The target is an isochorismatase-like domain-containing protein from Streptococcus.

Target sequence: MTCALLLIDIQQGIMDKKPKHLTNFAELLDDLLLSAKGSNCEVIWIRHHDEELPQGSPQWEIWERRHLVTHHKIIDKTYNSCFKDTHLHDYLQSKHISQLIMMGLQTEYCFDTSVKVAFEYGYDIFIPQGGHLTFDTPTLSGDSIKKHYENIWHHRFATMVAKDNLLKLINEE

Starting minibinder sequence: MTEEEKKLEKKLEKIFLKLLLDLKRKHGGKFNEKLKKEFIKMGREAYEKVKGEKGLSLEEKEDKVTVLFFRAKRRILKAIRNQ

Predicted structure:
Amino acid sequence: MTCALLLIDIQQGIMDKKPKHLTNFAELLDDLLLSAKGSNCEVIWIRHHDEELPQGSPQWEIWERRHLVTHHKIIDKTYNSCFKDTHLHDYLQSKHISQLIMMGLQTEYCFDTSVKVAFEYGYDIFIPQGGHLTFDTPTLSGDSIKKHYENIWHHRFATMVAKDNLLKLINEE
Amino acid sequence: MTEEEKKLEKKLEKIFLKLLLDLKRKHGGKFNEKLKKEFIKMGREAYEKVKGEKGLSLEEKEDKVTVLFFRAKRRILKAIRNQ
Repeated sequence: MTCALLLIDIQQGIMDKKPKHLTNFAELLDDLLLSAKGSNCEVIWIRHHDEELPQGSPQWEIWERRHLVTHHKIIDKTYNSCFKDTHLHDYLQSKHISQLIMMGLQTEYCFDTSVKVAFEYGYDIFIPQGGHLTFDTPTLSGDSIKKHYENIWHHRFATMVAKDNLLKLINEE
Repeated sequence: MTEEEKKLEKKLEKIFLKLLLDLKRKHGGKFNEKLKKEFIKMGREAYEKVKGEKGLSLEEKEDKVTVLFFRAKRRILKAIRNQ
């Protein structure tokens, strides 16, 4: 029985817009990727494509080709949910995965939708502190949006977790 | 116990109960009485271990115990699959 590190829309074109706290997000992501490499934790990249992120473009590629992704599962999507019209659920079931560690963008769009759909499928969801990013809007700062959604998720749809406690899930008993 | 420690304990009991009920709902009789007792034992041990740790805030204890509850759930799911 393994967990999965599910990485939502961490793509060059989105990250080039320089979301706030990017350095901390990168450090967290790289620490989790390193931990997953030493374990049986599956790593799954979800890539979105649309008119702004055309499939095959440099902007569509995984952010800075994150360590030249060669041994991870990659699933492409066109809807906010990483499950809609994808084989993600079937893939997770084939691996007997029931627990997801989720990181990604944007907090209130693809990331939130994917968290709630994963919850409806019955997955246990863990979100590392600092593990999701978004942007300012005309009415709300990105930090306010992140805090608001964390309050919605925690102990209702997912568990917000500090990185160090999350490593206990990645490492087998 | 302080009032804040009582609140933490109650919150953790609610979290654990949700996990217990989820296991029962999804797996029915495969989550048998033996596995139920094992799950409760693992949860109690996780709480007592972390409760005794020095230098952790109540929030840090909550996070740590919660993760240990989910690890215990994963062990039970493995046991169910291997039946």

All structures and binding changes described here are computed predictions, and none has been confirmed by measurement.

Problem: Might a mutant with glutamate in place of Asp63, on the binder's third helix, be expected to bind more poorly?

Solution: No; it should bind better, and it becomes the incumbent, the design on which further mutants are built and against which they are judged. Aspartate only grazes the target. Glutamate, probably through its extra reach, rests against target Val161 and Ala162 and hydrogen-bonds to Asn165 and the Ala162 backbone.

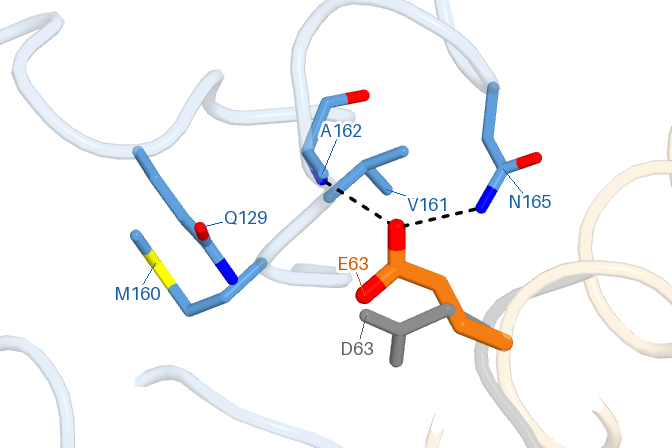
Glutamate (orange) in place of Asp63 (gray), with target residues including Val161, Ala162 and Asn165 in blue. In every panel, a dashed line is a polar contact in that particular model; the description keeps to bonds found in a majority of the models.

Problem: Is binding preserved with histidine in place of Arg74, on the same helix?

Solution: No, predicted binding is reduced. Arginine hydrogen-bonds to target Gln99 and the backbones of Leu169 and Glu172. Histidine touches target Thr2 and Glu172 but seems too short to make those bonds.

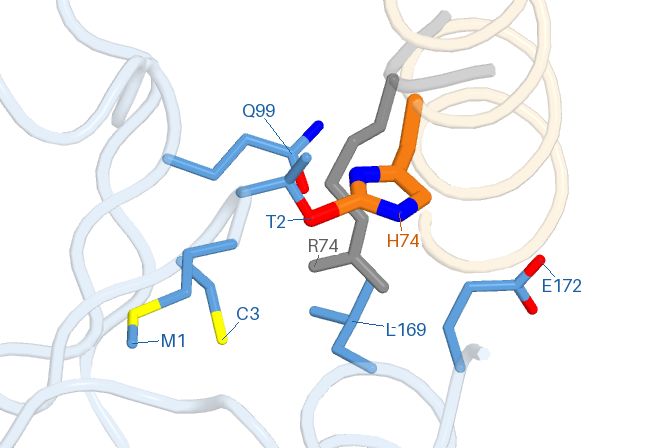
Histidine in place of Arg74, with target Thr2, Gln99, Leu169 and Glu172.

Problem: Does lysine in place of the neighboring Arg75 help or harm binding?

Solution: Neither, really, in the prediction, so the incumbent stays. Arginine only brushes target Glu172 and Glu173, and lysine finds no steady partner, suggesting that little is at stake.

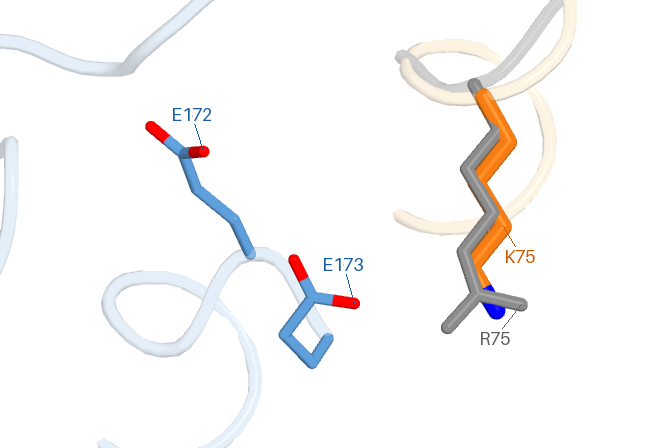
Lysine in place of Arg75, with target Glu172 and Glu173.

Problem: Might isoleucine in place of the binder's Glu63 be expected to weaken binding?

Solution: Yes, poorer binding is expected. Isoleucine still meets target Val161, but the hydrogen bonds to Ala162 and Asn165 disappear. This position appears to need a polar tip as well as reach.

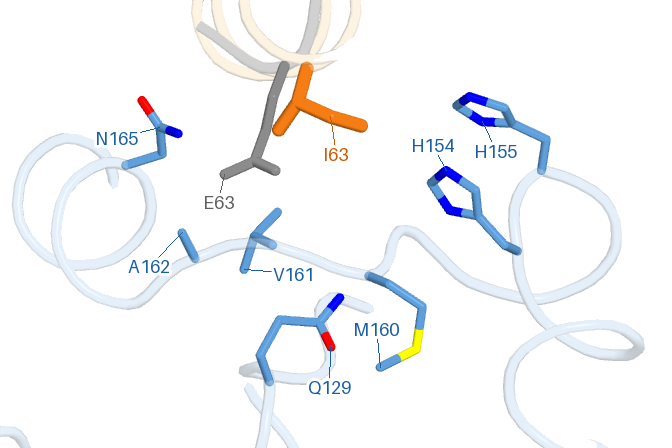
Isoleucine in place of Glu63, with target Val161, Ala162 and Asn165.

Problem: Is binding preserved with glutamine in place of the binder's Arg74?

Solution: No, it is predicted to fall. Glutamine stays against target Met1 and Gln99 but makes none of arginine's hydrogen bonds, so polarity alone seems insufficient.

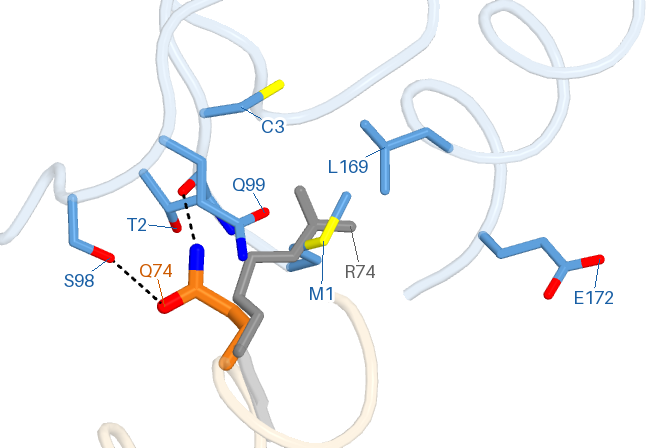
Glutamine in place of Arg74, with target Met1, Gln99, Leu169 and Glu172.

Problem: Do alanine in place of Lys64 and glutamate in place of Leu77, both on the third helix, together help or harm binding?

Solution: They are predicted to help, and this mutant becomes the incumbent. Alanine removes a positive charge close to target Lys168. Glutamate hydrogen-bonds to target Ser98, which leucine only skims. Less repulsion, the new bond or both could be responsible.

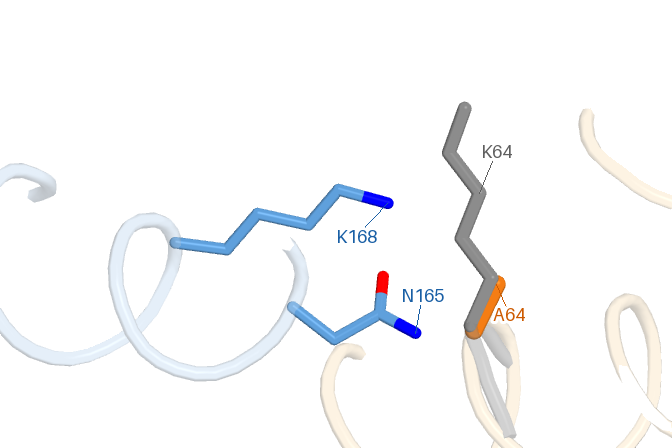
Alanine in place of Lys64, with target Asn165 and Lys168.

Problem: Might a third-helix mutant with tryptophan in place of Phe70 and asparagine in place of Lys73 bind more poorly?

Solution: Yes, far poorer binding is expected, and no reliable bound structure emerges. In the incumbent, Phe70 lies against target Asp124 and Phe126, while Lys73 forms a salt bridge with that aspartate. The larger ring may not fit, or the lost charge may matter; the paired mutations leave this open.

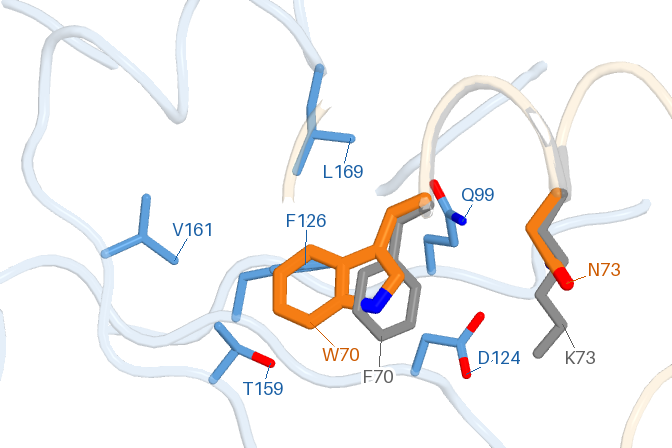
Tryptophan in place of Phe70 and asparagine in place of Lys73, laid onto the incumbent's pose, with target Gln99, Asp124 and Phe126.

Problem: Is binding preserved with glutamine in place of Phe70 and histidine in place of Arg81, near the binder's end?

Solution: No, predicted binding drops sharply. The mutant cannot be placed with confidence. It gives up both the ring beside target Phe126 and the arginine against target His96, so neither mutation can take the blame alone.

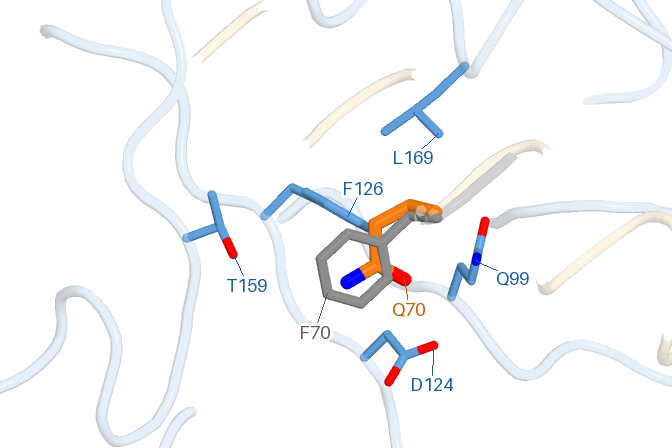
Glutamine in place of Phe70, laid onto the incumbent's pose, with target Gln99, Asp124 and Phe126.

Problem: Does leucine in place of Arg71, on the third helix, help or harm binding?

Solution: It helps in the prediction and joins the incumbent. Arginine forms a salt bridge with target Glu172 but also lies against the positive Lys168. Leucine meets target Leu169 and Glu172, and this nonpolar packing plausibly outweighs the lost bridge. Binder Arg74 also gains a hydrogen bond to target Thr2.

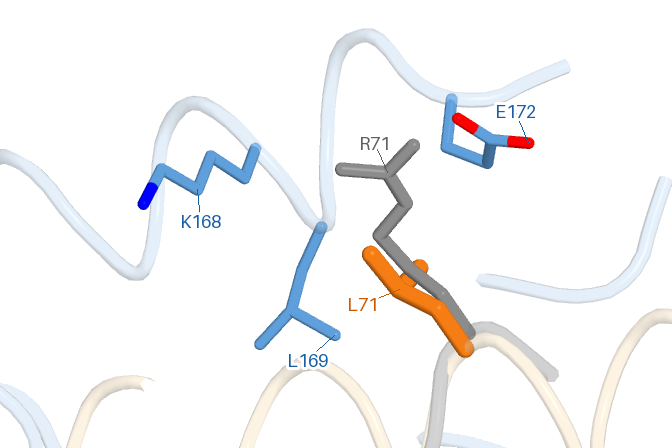
Leucine in place of Arg71, with target Lys168, Leu169 and Glu172.

Problem: Might glutamine in place of Thr66, on the same helix, be expected to weaken binding?

Solution: Yes, much poorer binding is expected. Threonine hardly touches target Thr159, and glutamine only grazes it and His155, so local contacts do not explain the drop. Elsewhere, binder Lys73 loses its packing against target Asp124, and binder Arg74 its bond to the target's Glu172 backbone, perhaps because the helix shifts.

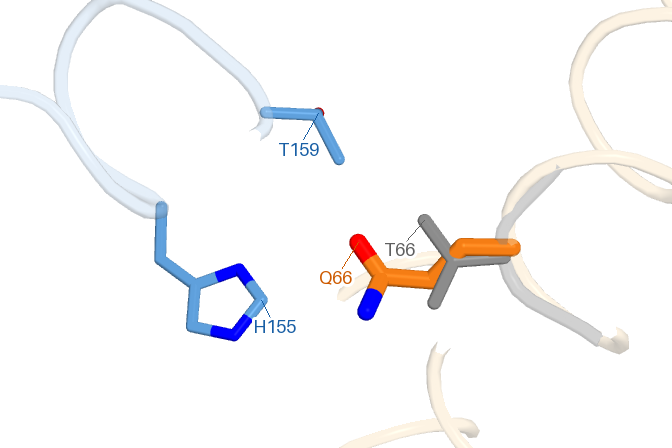
Glutamine in place of Thr66, with target His155 and Thr159.

Problem: Is binding preserved with lysine in place of the binder's Phe70?

Solution: No, it is predicted to be greatly reduced, with no dependable model of the complex. A flexible, charged chain probably cannot replace the ring against target Phe126, even with the negative Asp124 nearby.

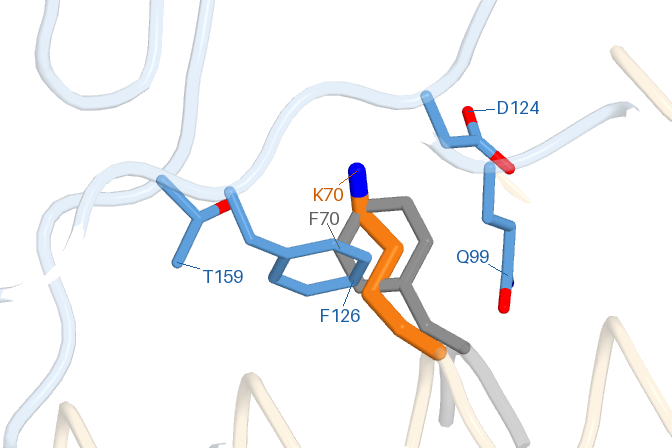
Lysine in place of Phe70, with target Gln99, Asp124 and Phe126.

Problem: Does glycine in place of the binder's Phe70 help or harm binding?

Solution: It harms predicted binding severely and leaves the binder's placement uncertain. Glycine offers no side chain to target Asp124 and Phe126, and it may also loosen the helix.

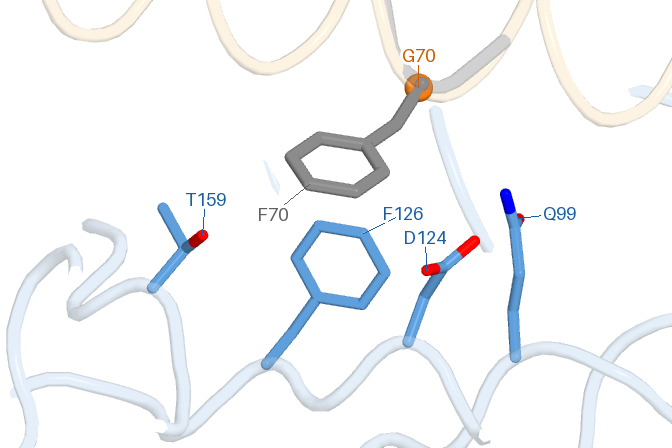
Glycine in place of Phe70, laid onto the incumbent's pose, with target Gln99, Asp124 and Phe126.

Problem: Might a mutant with asparagine in place of Lys11, on the first helix, bind more poorly?

Solution: No; predicted binding is similar, and the incumbent stays. Lysine scarcely reaches target His155, and asparagine has no lasting contact. Binder Glu62 loses its hydrogen bond to that histidine, apparently at little cost.

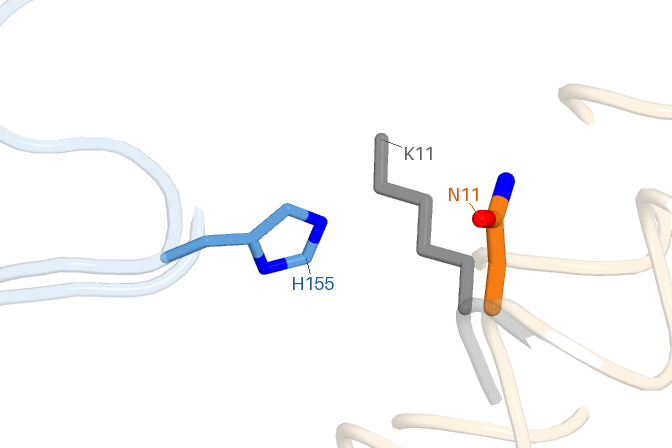
Asparagine in place of Lys11, with target His155.

Problem: Is binding preserved with tyrosine in place of the binder's Arg74?

Solution: No, computed binding is reduced. Tyrosine leans on target Met1 and Thr2 and hydrogen-bonds to the Thr2 backbone. That seems a poor exchange for arginine's bonds to target Thr2, Gln99, Leu169 and Glu172.

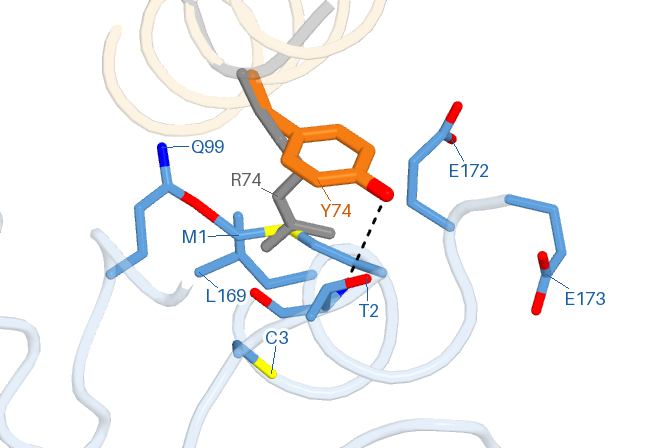
Tyrosine in place of Arg74, with target Met1, Thr2, Gln99 and Glu172.

Problem: Does glutamate in place of Val67, on the third helix, help or harm binding?

Solution: It is predicted to do great harm, and no convincing complex is found. Valine nestles against target Val161 and Leu169, a nonpolar patch where burying a charge is probably costly.

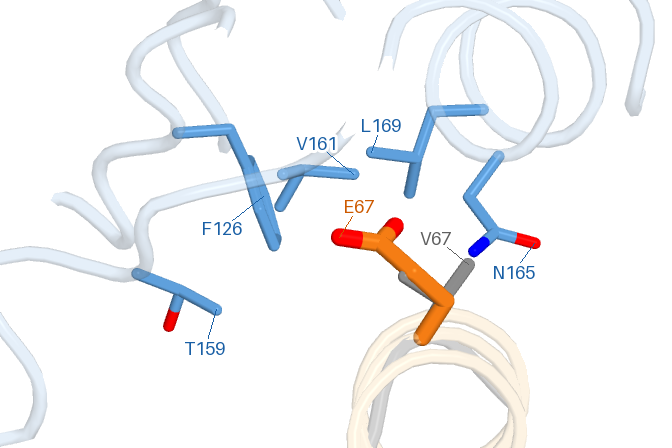
Glutamate in place of Val67, laid onto the incumbent's pose, with target Val161 and Leu169.

Problem: Might the binder hold the target more poorly with aspartate in place of Glu63 and phenylalanine in place of Val67?

Solution: Yes, far poorer binding is expected, with no trustworthy bound arrangement. Aspartate restores the shorter side chain that earlier lacks glutamate's hydrogen bonds, while phenylalanine may crowd target Val161 and Leu169. Their effects cannot be separated here.

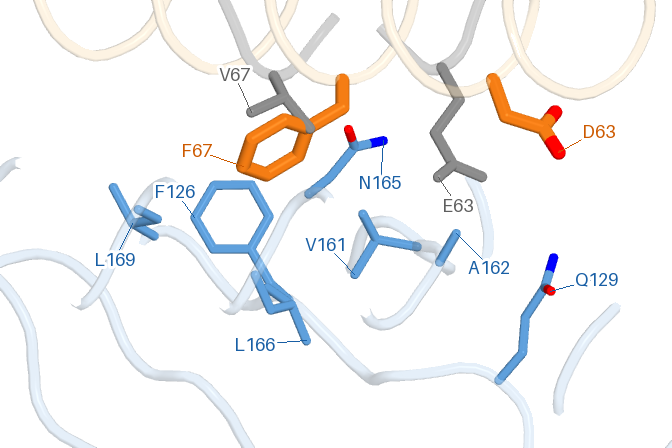
Phenylalanine in place of Val67 and aspartate in place of Glu63, with target Val161, Ala162, Asn165 and Leu169.

Problem: Is binding preserved with methionine in place of the binder's Arg74?

Solution: No, predicted binding falls steeply. Methionine keeps contact with target Thr2 and Gln99 but makes no hydrogen bonds, suggesting that length cannot substitute for arginine's charged, hydrogen-donating tip.

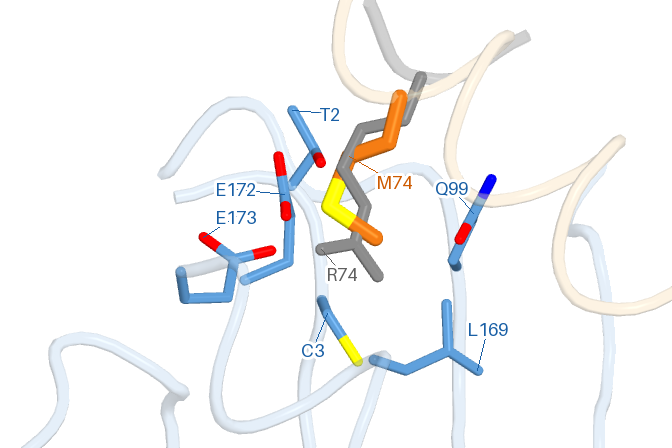
Methionine in place of Arg74, with target Thr2, Gln99, Leu169 and Glu172.

The best design overall carries Glu63, Ala64, Leu71 and Glu77. It is predicted to bind far better than the starting design, through a confidently modelled interface.

Final sequence: MTEEEKKLEKKLEKIFLKLLLDLKRKHGGKFNEKLKKEFIKMGREAYEKVKGEKGLSLEEKEEAVTVLFFLAKRRIEKAIRNQ

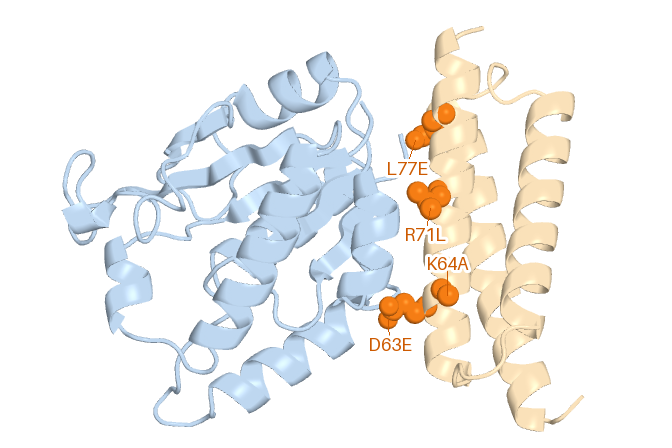
The final complex, with the target pale blue, the binder pale orange and side chains that differ from the start as orange spheres.

For this target, the predictions favor an interface carried mainly by the binder's third helix. Its nonpolar center needs phenylalanine at 70 against target Asp124 and Phe126, a compact hydrophobic residue such as valine at 67 against Val161 and Leu169, and preferably leucine at 71 beside Leu169. On either side, long polar residues are favored: glutamate at 63 for target Ala162 and Asn165, and arginine at 74 for target Thr2, Gln99 and the Leu169 and Glu172 backbones. Alanine at 64 and glutamate at 77 are supported only as a pair. Binder Lys73 and Arg81 meet target Asp124 and His96 respectively, though neither is tested alone.

The predictions argue against removing the ring at binder position 70, putting a negative charge at 67, using a shorter or nonpolar residue at 63, giving up arginine's hydrogen bonds at 74, or placing glutamine at 66. Positions 11 and 75 appear to tolerate the polar replacements tried.